Interviewer: A tryptophan on a helix of the bacterial toxin RelG meets the third heavy-chain loop of an antibody Fv. Here are both partners, numbered sequentially along each chain rather than by an antibody scheme.

RelG: MRAQGHPWKLEFRAGAQRALEGLAQRNPHIASKLIQKIQWLRKNVDSIRHEKLRGREEYSLHFGQYRVLYELDWTQQRIVIVRVGAHNAAYRG

Starting Fv: VH: EVQLVESGAEVVKPGASVKMSCKASGYTLTSRYMHWIKQTPGQGLEWIGAINLGSGGTSYTQKFKVKATLTSDKSSSTAYMQLSSLTSEDSAVYFCARLYTDDDTYFWYWGQGTSVTVSS VL: DIVMTQSPASLTVSLGQRATISCRASKSSGGIVFLLTHWYQQRPGQPPKLLIYLAHNLASGVPARFNGSGSGTDFTLNIHPVEEEDAATYYCQHELNNLYTFGSGTKLEIK

Predicted structure:
């Protein structure tokens, strides 16, 4: 299945976009690695265990001190990046 | 060191087909797809599509779905592109290229280009 | 599909001055088009060579006089100070949903 190379569609909510752009200004190397991790998620959705947040609709992807909160739309094969932030800040809202 | 070596230049007649090759050699590559990119003076660089060298799975732009056929030989790390029903608009330099890793979206490795000239 | 529009199509810059090349995406694909933008240099008779990846990061061996910037759908490649070896054509490139799109190209000449 992964060998077909059909990565899921990727969308970012405005808050996640602003967080990533801000991180890229402060630390472009960390931002690059975080983006690479999101690309990895996109290509491996079917094969990994998604970590759902207790009491929330979102899933969490971990990278060092950063968390990426996302939703999955299996019908459209779409990932929506909802929030990006340092550990506790990512869970707010 | 990694090298992508493409087959030689082709001069072909309108209506014919041409098949070119791209072989990866050197140390183990960290990405699994071979990409193909067309270059013309008027259109610049245009992505044609890619083939997974392991599975043979392909992806094409809408513009090239009928024009191009990508195949591969898993054992030799060689990818092929066939262009069919050639017209003068197919005269171009065709590059093979590879991403740095499967998690990247930029082309690090490039072949030297195959020039195709469709004589009318 | 996204169209990547570069400007100018060509420019001539004096040795030692600044060259500024712009790239614009036709739409925001959910917000991080700028961060998924890369820049290439192509000298005549050669394949393109990566200069900048993921908006800000210099590729190995690329001198610090190259700088990438931007936000949203607008991106810029700056070269300062311009040197003789920089005469080439420059392309931006983006990937969205497994589609790779290149800008129209900018030819830089040194006077």
């Amino acid at each position: 299945m992964r060998a077909q190379g059909h990565p899921w569609k990727l969308e970012f909510r405005a808050g996640a976009q602003r967080a990533l752009e801000g991180l890229a200004q402060r630390n472009p190397h960390i931002a690059s690695k975080l983006i690479q991790k999101i690309q990895w998620l996109r290509k491996n959705v079917d094969s990994i265990r998604h970590e759902k947040l207790r009491g929330r609709e979102e899933y969490s992807l971990h990278f060092g001190q950063y968390r990426v909160l996302y939703e999955l739309d299996w019908t459209q094969q779409r990932i929506v990046i909802v929030r990006v932030g340092a550990h506790n800040a990512a869970y707010r809202g | 060191e990694v090298q992508l070596v493409e087959s030689g230049a082709e001069v072909v007649k309108p209506g014919a087909s041409v098949k070119m090759s791209c072989k990866a050699s050197g140390y183990t590559l960290t990405s699994r797809y071979m990409h193909w990119i067309k270059q013309t003076p008027g259109q610049g660089l245009e992505w044609i599509g890619a083939i997974n060298l392991g599975s043979g799975g392909t992806s094409y732009t809408q513009k090239f779905k009928v024009k191009a056929t990508l195949t591969s030989d898993k054992s030799s790390s060689t990818a092929y592109m066939q262009l069919s029903s050639l017209t003068s608009e197919d005269s171009a330099v065709y590059f093979c290229a590879r991403l740095y890793t499967d998690d990247d979206t930029y082309f690090w490795y490039w072949g030297q280009g195959t020039s195709v000239t469709v004589s009318s | 599909d996204i169209v990547m529009t570069q400007s100018p199509a060509s420019l001539t810059v004096s040795l030692g001055q600044r060259a500024t090349i712009s790239c614009r995406a036709s739409k925001s694909s959910g917000g991080i088009v700028f961060l998924l933008t890369h820049w290439y240099q192509q000298r005549p008779g050669q394949p393109p060579k990566l200069l900048i990846y993921l908006a800000h990061n210099l590729a190995s061996g690329v001198p610090a006089r190259f700088n990438g910037s931007g936000s949203g759908t607008d991106f810029t490649l700056n070269i300062h100070p311009v040197e003789e070896e920089d005469a080439a054509t420059y392309y931006c490139q983006h990937e969205l949903n497994n589609l790779y799109t290149f800008g129209s190209g900018t030819k830089l000449e040194i006077k």

What are we judging by?

Designer: Every structure and every effect on binding is computed, not measured. Each candidate makes one substitution in the parent sequence, the best design so far. I call antibody residues heavy or light; the others are RelG's.

Interviewer: If light L54D were made, would predicted binding suffer?

Designer: No, it would improve. The leucine in CDR-L2 only grazes RelG's S32 and I35, whereas aspartate sits against S32 and hydrogen-bonds to it. Heavy D103 and D104 also gain contact with Q36, so the benefit may not be purely local. This becomes the parent sequence.

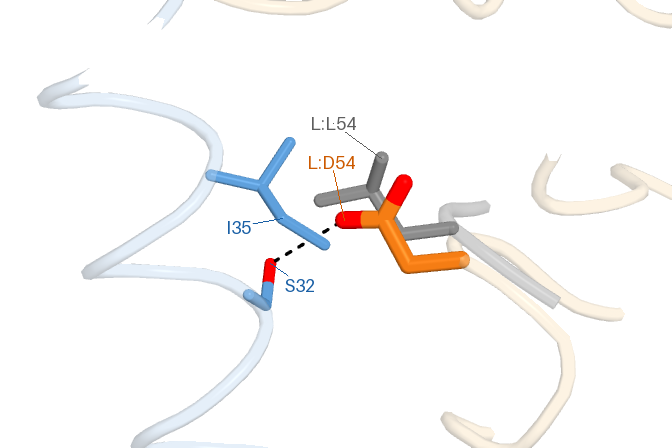
Light L54D near RelG's S32 and I35, with the old side chain gray, the new one orange and target residues blue. Throughout, dashed lines are the polar contacts of just the one model drawn; a bond that most other predictions lack is treated as absent in the text.

Interviewer: Is predicted binding better after light Y53R, or not?

Designer: It's far worse. This framework tyrosine brushes RelG's H29 and S32. Arginine hydrogen-bonds to S32, but contacts with Q36, A24 and E21 disappear elsewhere. The new bond apparently comes at the expense of the wider fit.

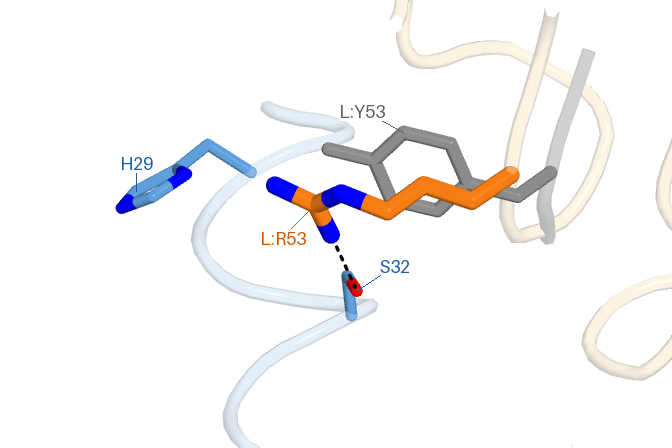
Light Y53R near RelG's H29 and S32.

Interviewer: What's the modelled effect of light F34L?

Designer: Negative, strongly so. The CDR-L1 phenylalanine spans RelG's F12, Q17, L20, E21 and I35. Leucine keeps only L20 and I35, the pose shifts, and CDR-H3 loses contact with Q36. The broad ring probably helps seat the antibody.

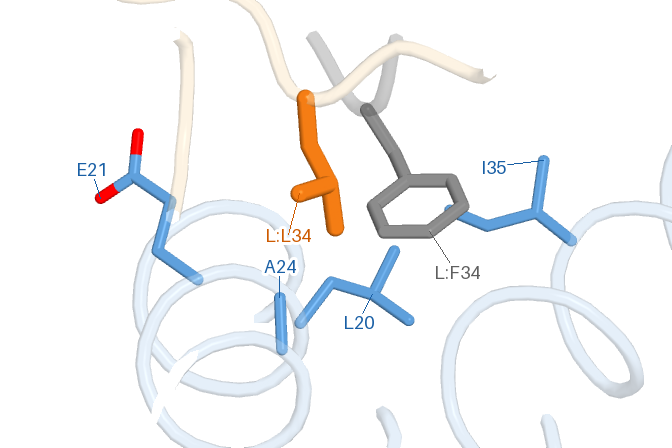
Light F34L near RelG's L20, E21, A24 and I35, with the old binder laid onto the new pose.

Interviewer: Does light D54Y strengthen or weaken the predicted complex?

Designer: Neither, to speak of. Tyrosine gives up the hydrogen bond to RelG's S32 but lies against both S32 and I35. Extra packing may offset the lost bond. The parent sequence keeps aspartate.

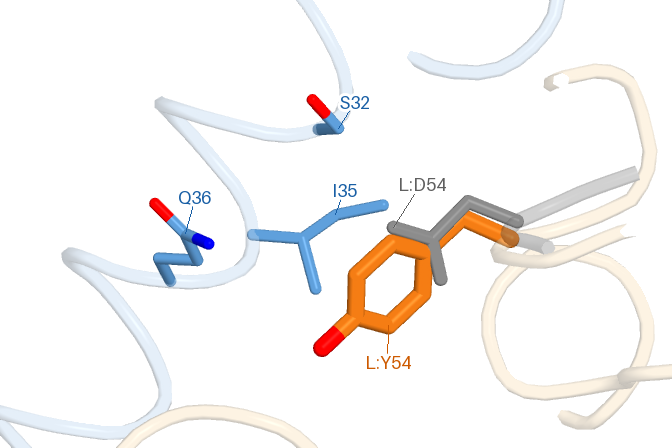
Light D54Y near RelG's S32, I35 and Q36.

Interviewer: Assume light N98D is introduced. Is binding predicted to drop?

Designer: No, it's predicted to rise. The CDR-L3 asparagine rests against RelG's P7. Aspartate, similar in size but negatively charged, forms a salt bridge with R42 instead. The parent sequence takes this substitution too.

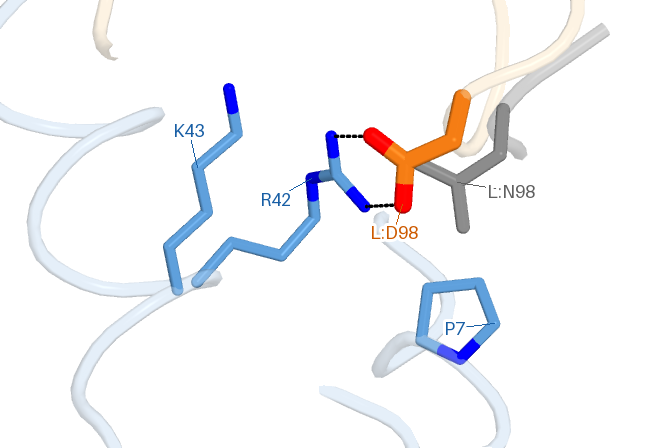
Light N98D near RelG's P7, R42 and K43.

Interviewer: With heavy T101L, would modelled binding suffer?

Designer: Yes, it would. Either side chain only skims RelG's Q36, but with leucine, heavy D103 loses its Q36 contact and light E95 its salt bridge to R42. The bulkier residue may unsettle CDR-H3.

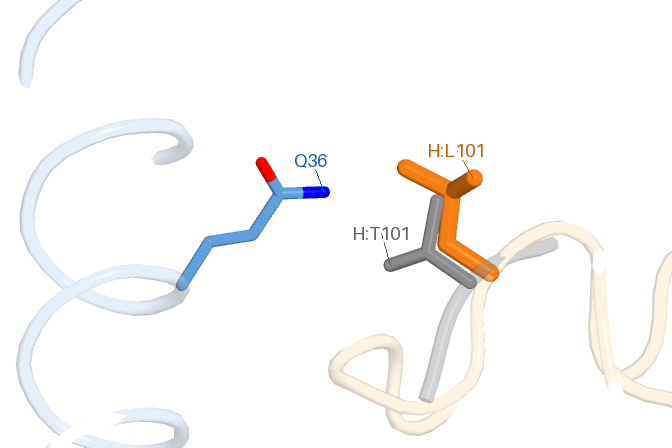
Heavy T101L near RelG's Q36.

Interviewer: Is binding expected to be better after heavy S55F?

Designer: No, it's about unchanged. The CDR-H2 serine scarcely reaches RelG's A3, and phenylalanine finds no lasting partner, so the parent sequence stays.

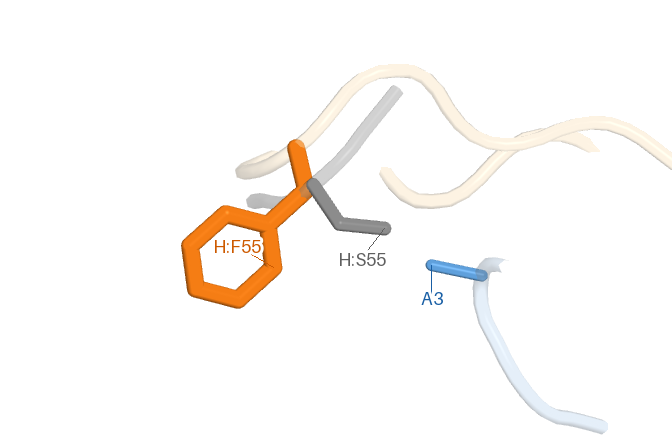
Heavy S55F near RelG's A3.

Interviewer: What's the predicted effect of heavy D103G?

Designer: Negative, by a wide margin. This CDR-H3 aspartate lies against RelG's Q36 and the tryptophan, W40. Glycine only brushes Q36 and Q39, and a new hydrogen bond from heavy T101 to Q36 doesn't compensate. Removing the side chain probably costs both packing and loop stiffness.

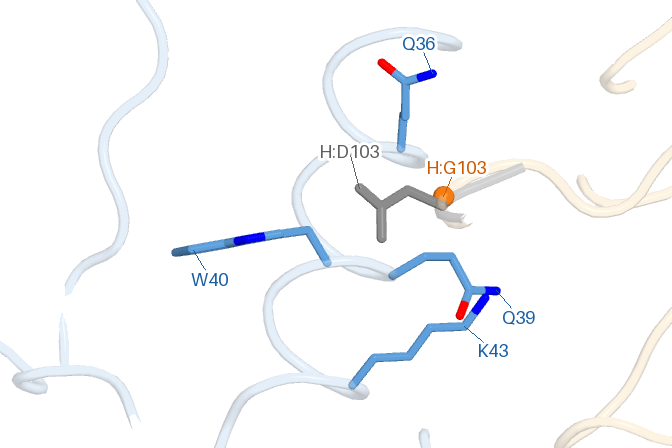
Heavy D103G near RelG's Q36, Q39, W40 and K43.

Interviewer: Does heavy N52K strengthen or weaken the modelled complex?

Designer: It does neither. Asparagine and lysine alike lack a steady contact with RelG from this CDR-H2 position, so the added charge has no evident partner. The parent sequence stands.

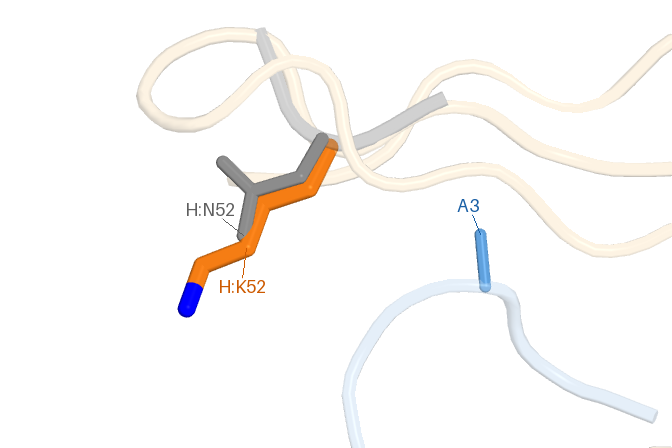
Heavy N52K near RelG's A3.

Interviewer: Suppose light F34Y is introduced. Is binding predicted to drop?

Designer: No, it's predicted to rise. Tyrosine keeps the ring against RelG's E21 and adds a hydrogen bond to Q25, presumably through its hydroxyl. The gain comes despite light E95 losing its salt bridge to R42. This joins the parent sequence.

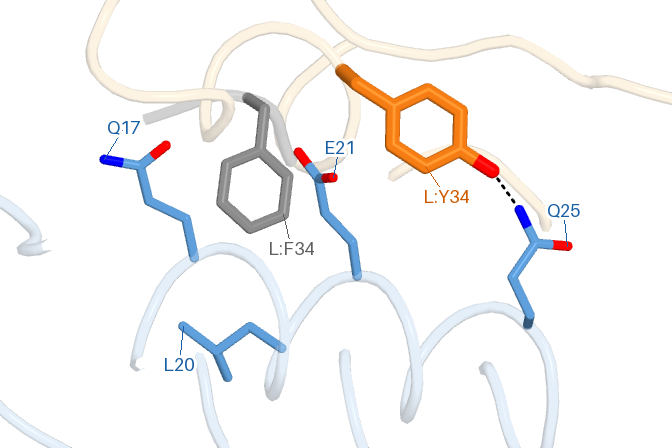
Light F34Y near RelG's Q17, L20, E21 and Q25.

Interviewer: If heavy S31D were made, would predicted binding suffer?

Designer: No, it would hold about steady. Neither residue engages RelG consistently from CDR-H1. A backbone hydrogen bond appears between light G30 and RelG's F12 without clear benefit, and the substitution isn't kept.

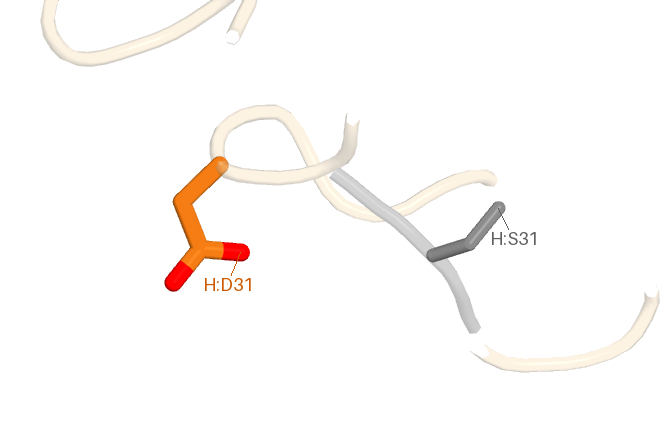
Heavy S31D, with the old binder laid onto the new pose and no target residue close enough to draw.

Interviewer: Is computed binding better after light G31Q, or not?

Designer: It's much worse. The CDR-L1 glycine only grazes RelG's Q17, yet with glutamine the antibody can't be placed reliably. The loop may need glycine's small size or backbone freedom, though no contacts confirm that.

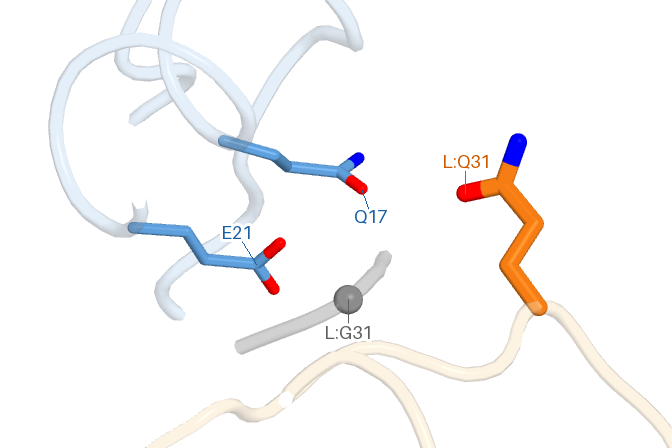
Light G31Q near RelG's Q17 and E21, with the variant laid onto the earlier design's pose.

Interviewer: And the predicted effect of light L35Y?

Designer: Negative, severely. This CDR-L1 leucine nestles against RelG's L20, A24 and I35, a hydrophobic patch. Tyrosine leaves the docking uncertain, and I infer that its larger, polar-tipped side chain doesn't fit.

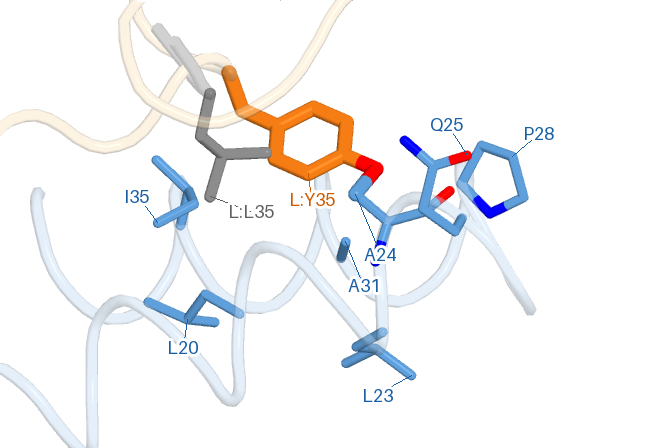
Light L35Y near RelG's L20, A24 and I35.

Interviewer: Does light D98N strengthen or weaken the predicted complex?

Designer: It weakens it greatly. Aspartate touches RelG's M1 and pairs with R42, while the restored asparagine hardly reaches R42, and the pose shifts. Light E95 regains its bridge to R42 without rescuing the result, which suggests that where the charge sits matters.

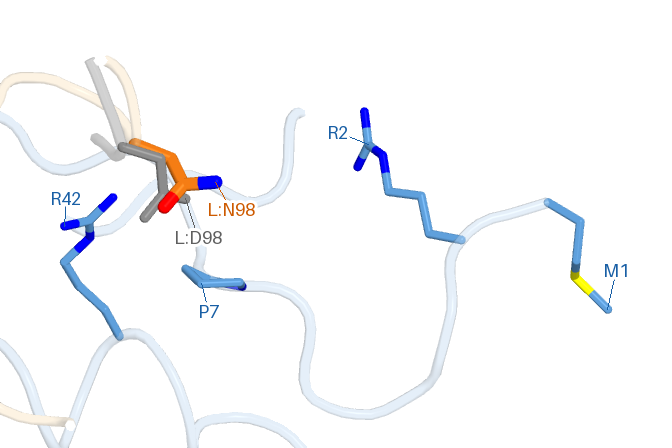
Light D98N near RelG's M1, R2, P7 and R42.

Interviewer: Assume light G31D is introduced. Is binding predicted to drop?

Designer: Yes, steeply. Glycine's slight contact with RelG's Q17 gives way to an equally slight one with F12. The pose moves, heavy D104 loses packing against Q36, and light N57 loses its bond to H29's backbone. As with glutamine, adding a side chain seems to disturb the loop.

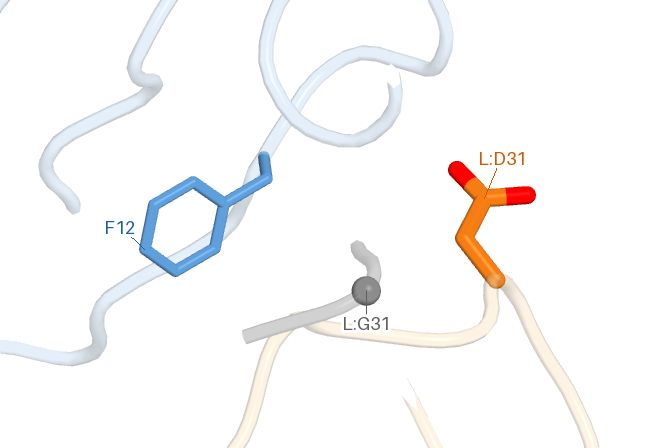
Light G31D near RelG's F12, with the old binder laid onto the new pose.

Interviewer: With light D98G, would modelled binding suffer?

Designer: Yes. Glycine loses the contact with RelG's M1 and the bridge to R42, and light N97 loses its bond to L10's backbone. Light E95 again pairs with R42, and again falls short. The contacts don't establish why glycine costs less than asparagine.

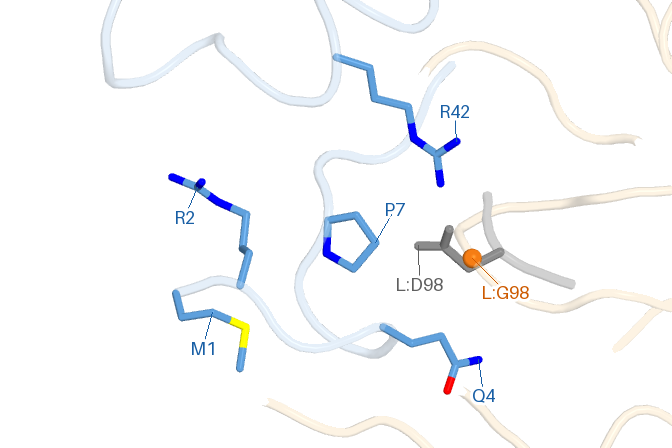
Light D98G near RelG's M1, P7 and R42.

Interviewer: Is predicted binding better after light D54Q, or not?

Designer: It's worse. Glutamine still touches and hydrogen-bonds to RelG's S32, but light N57 loses its hold on P28 and H29. Perhaps making that bond with a longer side chain displaces CDR-L2. The bond alone can't explain this position, since tyrosine manages without it.

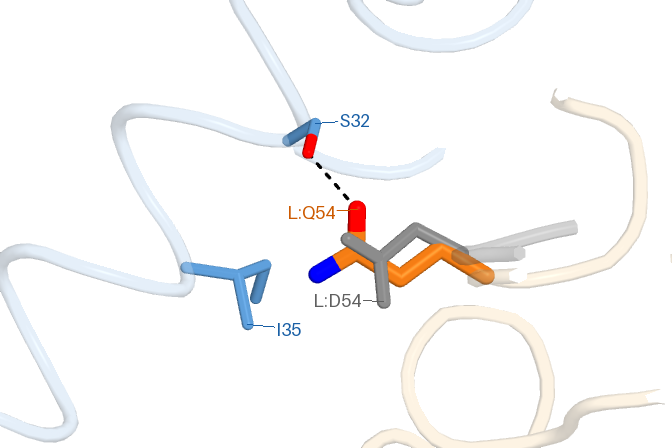
Light D54Q near RelG's S32 and I35.

Interviewer: Which design comes out best overall?

Designer: The one carrying light L54D, N98D and F34Y. Its predicted binding is far better than the starting design's, and its interface is modelled with confidence.

Final Fv: VH: EVQLVESGAEVVKPGASVKMSCKASGYTLTSRYMHWIKQTPGQGLEWIGAINLGSGGTSYTQKFKVKATLTSDKSSSTAYMQLSSLTSEDSAVYFCARLYTDDDTYFWYWGQGTSVTVSS VL: DIVMTQSPASLTVSLGQRATISCRASKSSGGIVYLLTHWYQQRPGQPPKLLIYDAHNLASGVPARFNGSGSGTDFTLNIHPVEEEDAATYYCQHELNDLYTFGSGTKLEIK

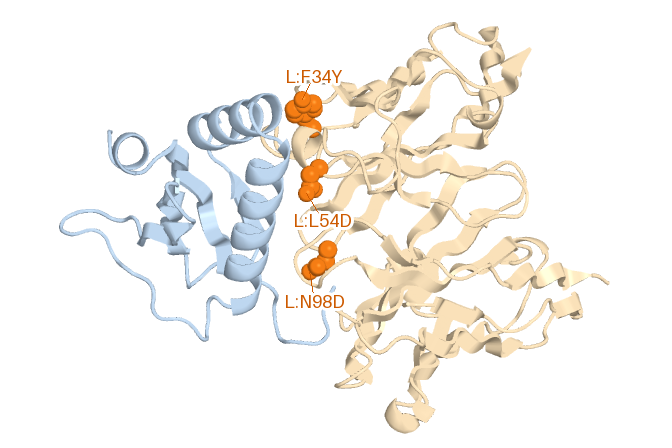
The final complex, with RelG pale blue, the antibody pale orange and the side chains that differ from the start as orange spheres.

Interviewer: So what does RelG want from a binder?

Designer: The predictions favor leucine at light 35 against RelG's L20, A24 and I35, and an aromatic ring at light 34, preferably tyrosine reaching Q25. They favor aspartate at light 98 to pair with R42. At light 54, aspartate suits S32, with tyrosine about as good, while neighboring light N57 holds the backbone of P28 and H29. Heavy D103 is worth keeping against Q36 and W40, and in the final model it also forms a salt bridge with K43.

They argue against replacing the glycine at light 31, removing the charge at light 98, or putting arginine at light 53, glutamine at light 54, tyrosine at light 35 or leucine at heavy 101. The substitutions at heavy 31, 52 and 55 make little difference. A new hydrogen bond appears to help only when the surrounding fit survives.